The target was cytochrome b-c1 complex subunit 6 from Tylenchoidea, or possibly one domain of it, with the sequence: MSEKKYEEGVDPITFFREQCALEKKAINLKEILETCNERVRANPDSGESCHMEMTDYVHFLDHCAMPKAFKHLK

The starting binder was a nanobody, numbered sequentially along its chain: EVQLVESGGGLVQPGRSLTLSCAASGSSFGIYIFGWYRQAPGKQRELVAAIIDNEGRSADSVKGRFTISRDNAKNSIYLQMNSLRPEDTALYYCARYSGYFDSLDYWGQGTQVTVSS

Predicted starting complex, target first:
């Protein structure tokens, strides 16, 4: 009984972004991002940023959540 | 810091049209979802329309009357509101959805739309 169902009164985009974050692809993208963050933290003078990894993660979450959120709007 | 500034609200007669604008500051206008919400007195804030990339969607309650669009060159999001009705009277907010772990939402101050005879 771990699956959450959408309930009225909750912001639908926020709710479905949280659900999409549980998908395997989102977990993998988040792990790639966190690995990049750890690398940059360990070597701050490298000049590396994690912008691309962040963009990949956000892109997935938002494209997953958008259609689901509007399916539940009246 | 990202700031969102709504404009274009006003008092209009039923059946008329308005265009709301949302100007986003900063260089991260990009690929994020932008949304329009509204809150009428005594009611909960509701999502009205949202856009990601160039694909906009509207809630069923306003489908066919409200259209969301964006202009990336001006860092702006628009809500075209046609066939306005008194029940559309509300404070309209622009929001950007955070892409970070903490899921922070960014909100503007709102622009009032009043539809009355």
């Amino acid at each position: 009984m771990s699956e959450k169902k959408y309930e009225e009164g909750v912001d639908p985009i926020t709710f479905f972004r949280e659900q999409c974050a549980l998908e395997k692809k989102a977990i993998n993208l988040k792990e790639i991002l966190e690995t990049c963050n750890e690398r940059v933290r360990a070597n701050p003078d490298s000049g590396e940023s994690c912008h691309m990894e962040m963009t990949d993660y956000v892109h997935f979450l938002d494209h997953c959540a958008m259609p689901k959120a509007f399916k539940h709007l009246k | 810091e990202v700031q969102l500034v709504e404009s274009g609200g006003g008092l209009v007669q039923p059946g008329r049209s308005l265009t709301l604008s949302c100007a986003a500051s900063g260089s991260s206008f990009g690929i994020y979802i932008f949304g329009w919400y509204r809150q009428a007195p005594g009611k909960q804030r509701e999502l009205v329309a949202a856009i990601i990339d160039n694909e906009g969607r509207s809630a069923d309650s306003v489908k066919g009357r409200f259209t969301i669009s964006r202009d990336n060159a001006k860092n702006s999001i628009y809500l075209q509101m046609n066939s306005l009705r008194p029940e559309d009277t509300a404070l309209y907010y622009c929001a950007r959805y955070s892409g970070y772990f903490d899921s922070l939402d960014y909100w503007g101050q709102g622009t009032q739309v009043t539809v009355s005879s």

All structures were predicted, and every outcome was computed from their interfaces rather than measured.

In the first round, threonine in place of binder Ser58 was predicted to be harmless, but it brought no gain and the starting design remained the reference. Both side chains at this CDR2 position only grazed target Phe70, which probably left the added methyl group little to do.

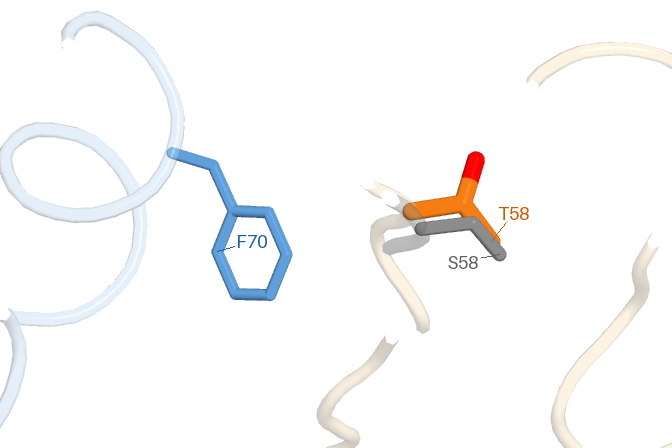
Threonine (orange) in place of binder Ser58 (gray), with target Phe70 in blue. Only one of the repeated predictions is pictured each time, with dashes for its possible hydrogen bonds; the text goes by what most predictions agree on, which may be fewer bonds.

The second round put asparagine in place of Ile33 in CDR1 and gave a better predicted binder, which became the reference. Isoleucine had rested against target Ile13, Asp62 and Met66, whereas asparagine formed a hydrogen bond to Asp62. An amide plausibly suited that carboxylate better than a hydrocarbon did. The pose also shifted, however, rearranging contacts around target Ile13, Met66, Phe70 and Leu73, so the bond may not have been the whole cause.

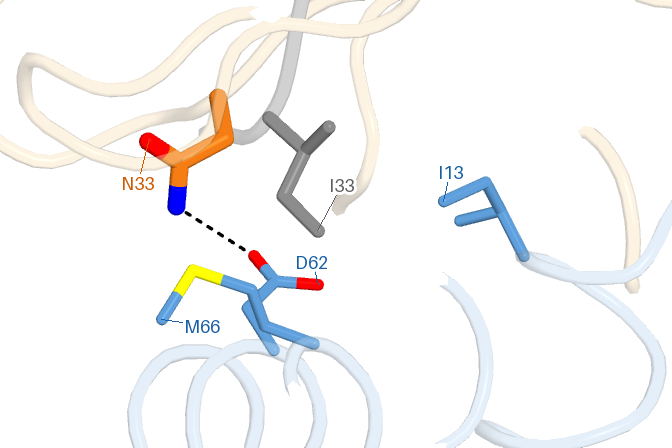
Asparagine in place of binder Ile33, with target Ile13, Asp62 and Met66.

The third round combined serine in place of binder Asn33, glutamate in place of Asp53, tyrosine in place of Arg57 and proline in place of Phe101. The set was predicted to be helpful and was carried forward. Ser33 preserved the hydrogen bond to target Asp62, while the longer Glu53 in CDR2 kept the bond to target His63 and also reached His59.

Binder Arg57 had bonded to the backbone of target Phe70 and lain against Phe70 and Leu73; the tyrosine instead covered target Met66, Pro67 and Phe70, a nonpolar surface suited to a ring. In CDR3, Phe101 had only brushed target Met54, but proline settled against target Tyr57 and Leu61. The pose moved again, and no single substitution could be credited.

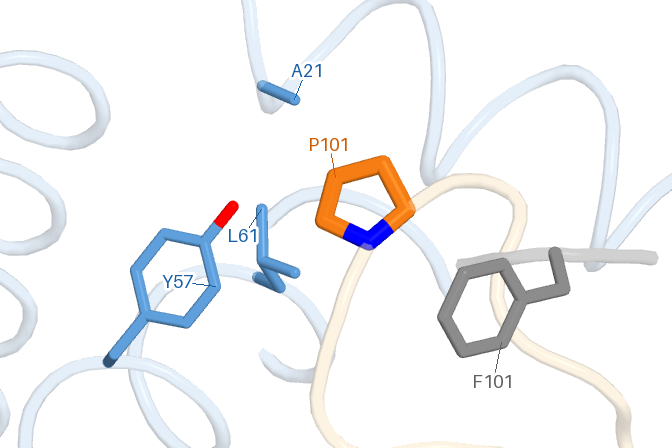
Proline in place of binder Phe101, with the old binder laid onto the new pose beside target Ala21, Tyr57 and Leu61.

Methionine in place of Tyr97 in CDR3 made a poorer predicted binder in the fourth round and was dropped. Like tyrosine, it contacted target Ile13 and Met66. Further along the loop, though, binder Tyr100 traded a hydrogen bond to target Asn37 for a backbone bond to Arg17, and binder Pro101 lost contact with target Tyr57. The rigid ring may have supported the loop better than a flexible chain could.

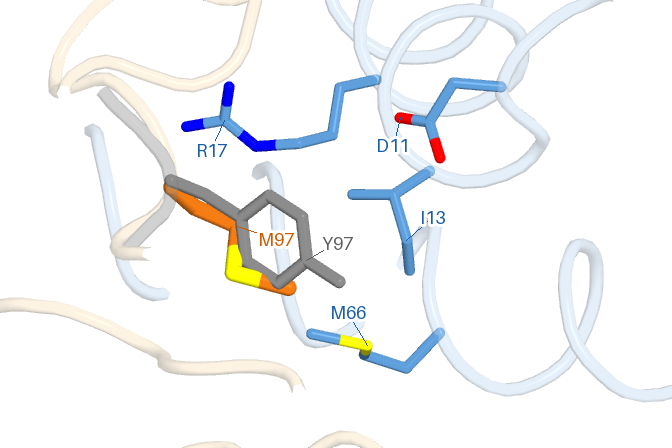
Methionine in place of binder Tyr97, with target Asp11, Ile13, Arg17 and Met66.

In the fifth round, valine in place of Ile52 in CDR2 was predicted to be helpful and entered the reference. Although one carbon smaller, valine retained the contacts with target Asp62, His63 and Met66, and the backbone of binder Ile31 gained a hydrogen bond to target His59. Trimming the side chain perhaps let the neighbouring CDR1 sit closer to the target helix.

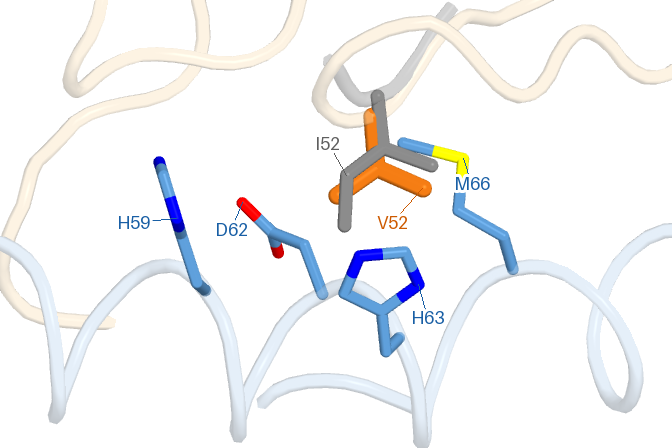
Valine in place of binder Ile52, with target His59, Asp62, His63 and Met66.

The sixth round introduced alanine in place of binder Ser33, tyrosine in place of both Phe34 and Ser58, and phenylalanine in place of Tyr100. The combination was predicted to be harmful and was discarded. Alanine still touched target Asp62 but had no hydroxyl to bond with it. Phe100 stayed against target Leu33, Met54 and Tyr57 but no longer reached Lys30. Binder positions 34 and 58 made little or no contact before or after, so the two lost hydroxyls were the likelier causes, though neither was isolated.

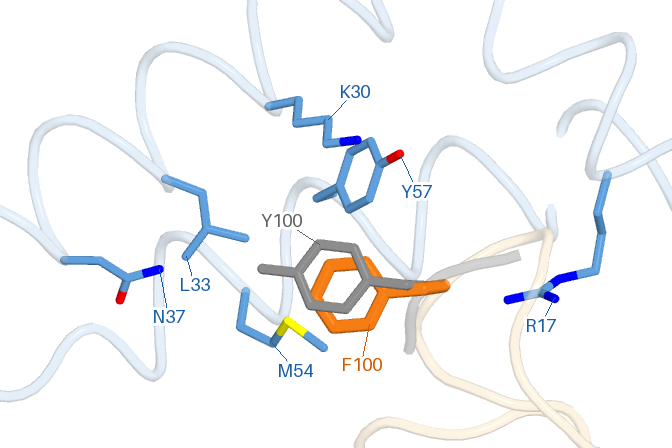
Phenylalanine in place of binder Tyr100, with target Arg17, Lys30, Leu33, Asn37, Met54 and Tyr57.

Alanine in place of binder Ser33 returned in the seventh round, with aspartate in place of Glu53 and glycine in place of both Ser98 and Tyr100. This was a poorer predicted binder, and the reference stood. Asp53 still bonded to target His59 and His63, and Gly98 to target Arg17. However, the bond to target Asp62 vanished again, as did the contacts of the Tyr100 side chain with target Lys30, Leu33, Met54 and Tyr57. New interactions, including a backbone bond from Gly100 to target Arg17, apparently did not compensate.

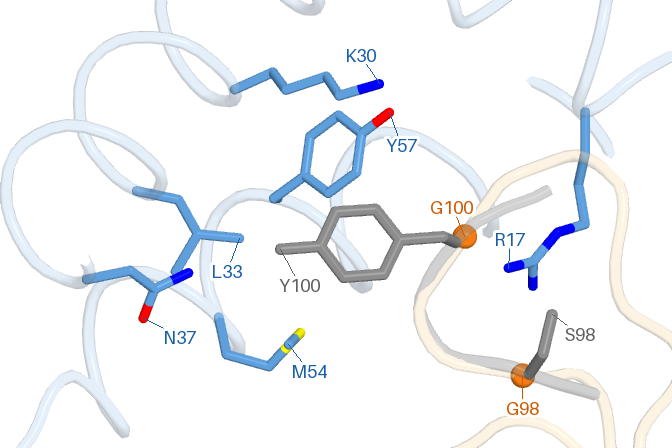
Glycine in place of binder Tyr100 and Ser98, with target Arg17, Lys30, Leu33, Asn37, Met54 and Tyr57.

The eighth round tested tyrosine in place of binder Ser58 alone; it was predicted to be harmless, without displacing the reference. Even this large ring only skimmed target Phe70, and a new backbone bond between binder Asp60 and target Lys74 made no evident difference. This substitution was therefore unlikely to explain the sixth round.

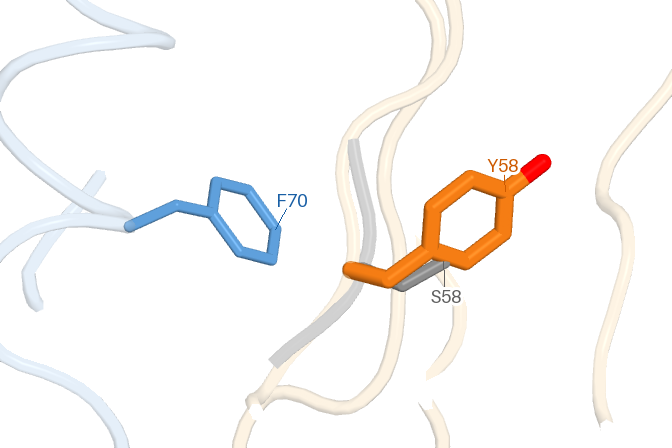
Tyrosine in place of binder Ser58, with target Phe70.

Valine in place of binder Ser58, in the ninth round, left predicted binding about the same and was not retained. Contact with target Phe70 stayed marginal, suggesting a peripheral site indifferent to whether its side chain was polar, branched or aromatic.

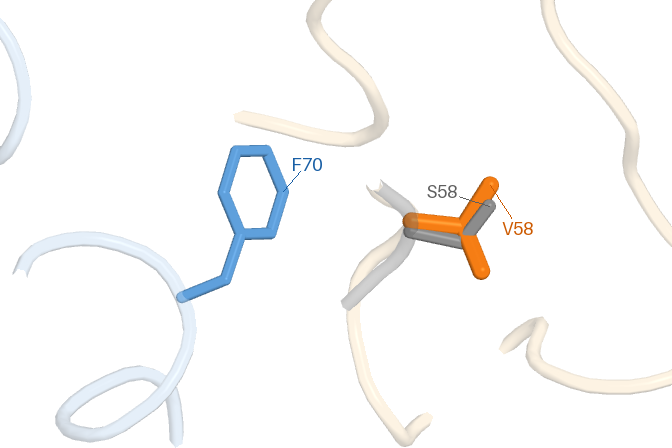
Valine in place of binder Ser58, with target Phe70.

In the tenth round, glycine in place of Ser98 in CDR3 was predicted to be harmless but no improvement, so serine stayed. The hydrogen bond to target Arg17 came from the backbone and survived removal of the side chain. This pointed to the other substitutions as the source of the seventh round's decline.

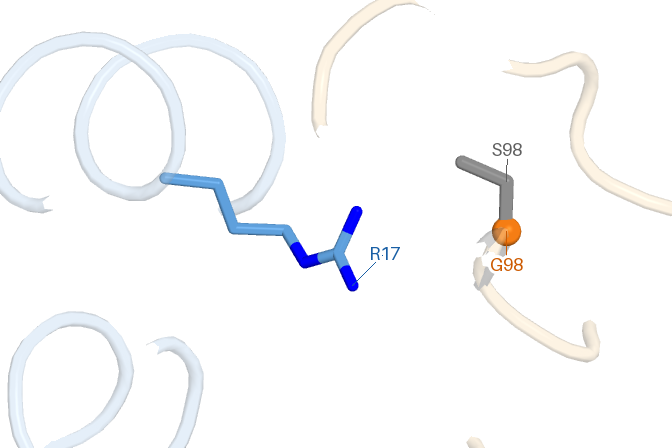
Glycine in place of binder Ser98, with target Arg17.

Asparagine in place of the adjacent binder Gly99 was predicted to be harmful in the eleventh round and was rejected. Glycine had lain just within reach of target Arg17, Met54, Tyr57, Val58 and Leu61, and asparagine made firmer contact with Met54. The contacts alone did not explain the loss; the loop may have needed glycine's small size or its unusual backbone freedom.

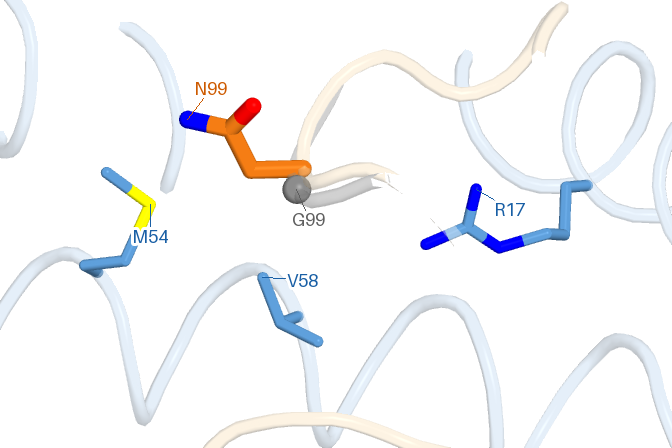
Asparagine in place of binder Gly99, with target Arg17, Met54 and Val58.

The twelfth round brought glutamine in place of both binder Glu53 and Ser98, isoleucine in place of Ser58 and histidine in place of Tyr97. The result was a poorer predicted binder and was set aside. The glutamines preserved the existing hydrogen bonds, and Ile58 remained peripheral. His97 kept contact with target Ile13 but exchanged Met66 for Arg17. Elsewhere, binder Ile31 lost its bond to target His59, and binder Ala59 parted from target Leu73. Any of these losses could have contributed.

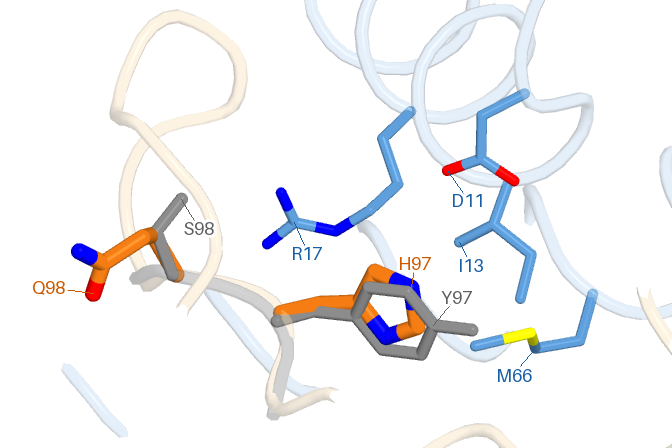
Histidine in place of binder Tyr97 and glutamine in place of Ser98, with target Asp11, Ile13, Arg17 and Met66.

In the thirteenth round, arginine in place of both binder Glu53 and Tyr100, valine in place of Ser58 and leucine in place of Pro101 were together predicted to be harmful, and none was kept. Arg53 lay against target His59 but bonded to neither histidine, and Arg100 found no stable contact where tyrosine had covered a broad patch. Leu101 retained proline's contacts with target Arg17 and Leu61 but not Glu18. Val58 had been neutral alone, and the lost interactions cast most suspicion on the arginines.

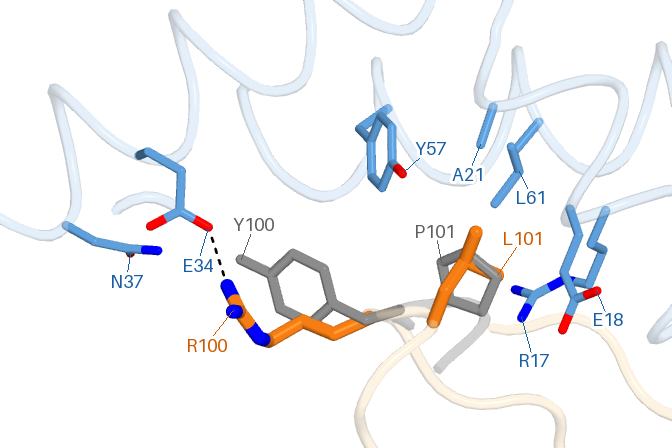
Leucine in place of binder Pro101 and arginine in place of Tyr100, with target residues including Arg17, Glu18, Tyr57 and Leu61.

The fourteenth round placed leucine in place of both binder Ala50 and Gly99, glutamine in place of Glu53 and valine in place of Pro101. It yielded a far poorer predicted binder, leaving the reference unchanged. Leu50 met target Met66 and Phe70 as alanine had, and Leu99 pressed against target Met54 and Val58, but Val101 scarcely reached the target. The hydrogen bonds from binder positions 31, 33 and 53 to target His59, Asp62 and His63 all disappeared, although binder Glu55 gained one to His63. Added bulk may have pushed the loops out of register with this helix.

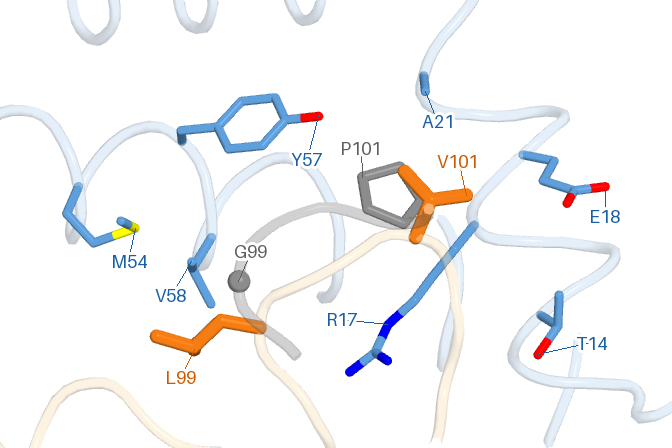
Valine in place of binder Pro101 and leucine in place of Gly99, with target residues including Arg17, Glu18, Met54 and Val58.

Lysine in place of Gly30 in CDR1 was predicted to be harmless in the fifteenth round, but offered no advantage and was not adopted. Both residues made only glancing contact with target His59, so the long, charged side chain probably remained in solvent.

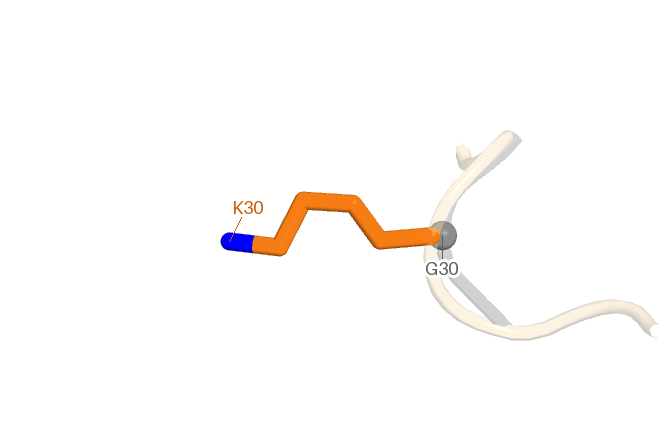
Lysine in place of binder Gly30, with no target residue close enough to be drawn.

In the sixteenth round, tyrosine in place of binder Glu53 was predicted to be harmful, and glutamate stayed. The ring still leaned on target His59, but the hydrogen bonds to His59 and His63 were lost, along with the backbone bond from binder Ile31 to His59. A new bond from binder Glu55 to target His63 did not make up the difference. This single substitution suggested that the histidines needed a well-placed polar partner more than a surface to lie against.

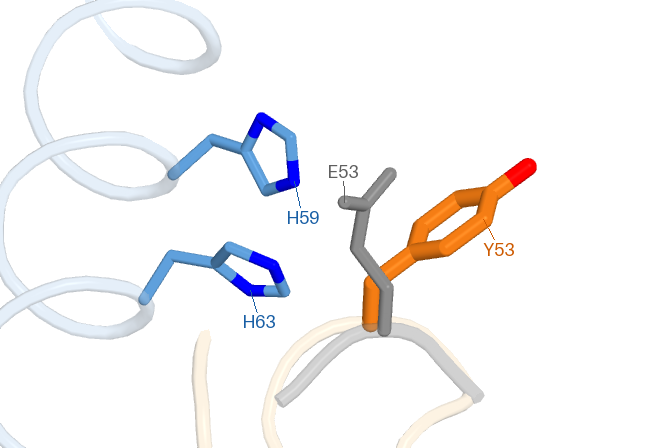
Tyrosine in place of binder Glu53, with target His59 and His63.

The seventeenth round combined leucine in place of binder Ile31, serine in place of Glu53, asparagine in place of Tyr57 and phenylalanine in place of Tyr97. This was a far poorer predicted binder and was discarded. Leu31 lost contact with target His51 and the backbone bond to His59, and Ser53 seemed too short to bond with target His59 or His63. Asn57 held target Phe70 but gave up Met66 and Pro67, while Phe97 also lost target Met66. With every substituted site losing something, the decline could not be assigned to one.

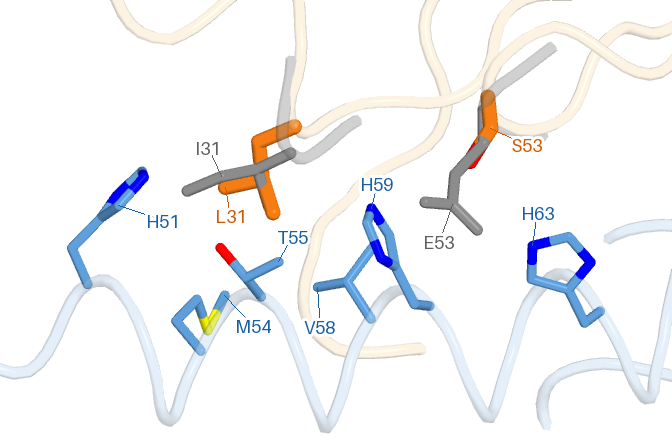
Leucine in place of binder Ile31 and serine in place of Glu53, with target His51, Met54, Thr55, Val58, His59 and His63.

The best design overall was thus the reference from the fifth round, a far better predicted binder than the start, with a confidently modelled interface. It carried Ser33, Val52, Glu53, Tyr57 and Pro101 as its new residues, in the sequence: EVQLVESGGGLVQPGRSLTLSCAASGSSFGIYSFGWYRQAPGKQRELVAAIVENEGYSADSVKGRFTISRDNAKNSIYLQMNSLRPEDTALYYCARYSGYPDSLDYWGQGTQVTVSS

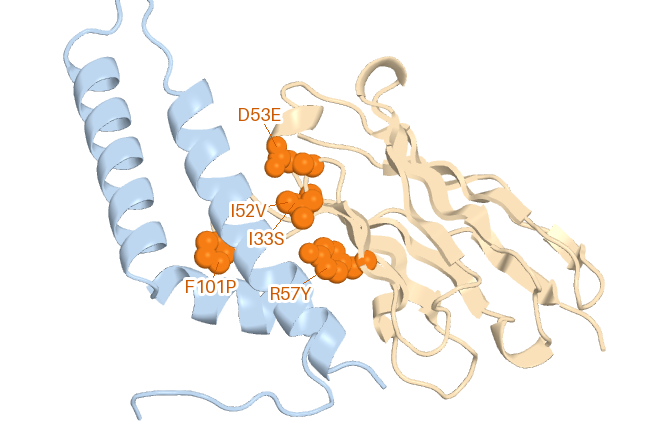
The final complex, with the target in pale blue, the binder in pale orange and the side chains that differ from the start as orange spheres.

Taken together, the predictions favored polar partners for target His59, Asp62 and His63: a small hydrogen-bonding residue such as serine or asparagine at binder position 33, glutamate at 53, and a compact valine at 52. Around these they favored nonpolar and aromatic coverage. Binder Tyr57 and Ala50 covered target Met66 and Phe70, binder Tyr97 spanned target Ile13 and Met66, binder Ile31 and Tyr100 surrounded target Met54, and binder Pro101 met target Arg17, Glu18 and Leu61. The framework added Tyr37, bonded to target Asp11, and Leu47, set against target Pro12, Ile13, Phe70 and Leu73, though neither was varied.

Binder positions 30, 58 and 98 tolerated the single substitutions tried, without predicted gain. The clearest things to avoid were isoleucine at 33, tyrosine at 53, methionine at 97 and asparagine in place of Gly99. On the weaker evidence of combined substitutions, the predictions also favored keeping bulk out of position 99, and keeping the hydroxyl of Ser33 and the binder's tyrosines at 57 and 100.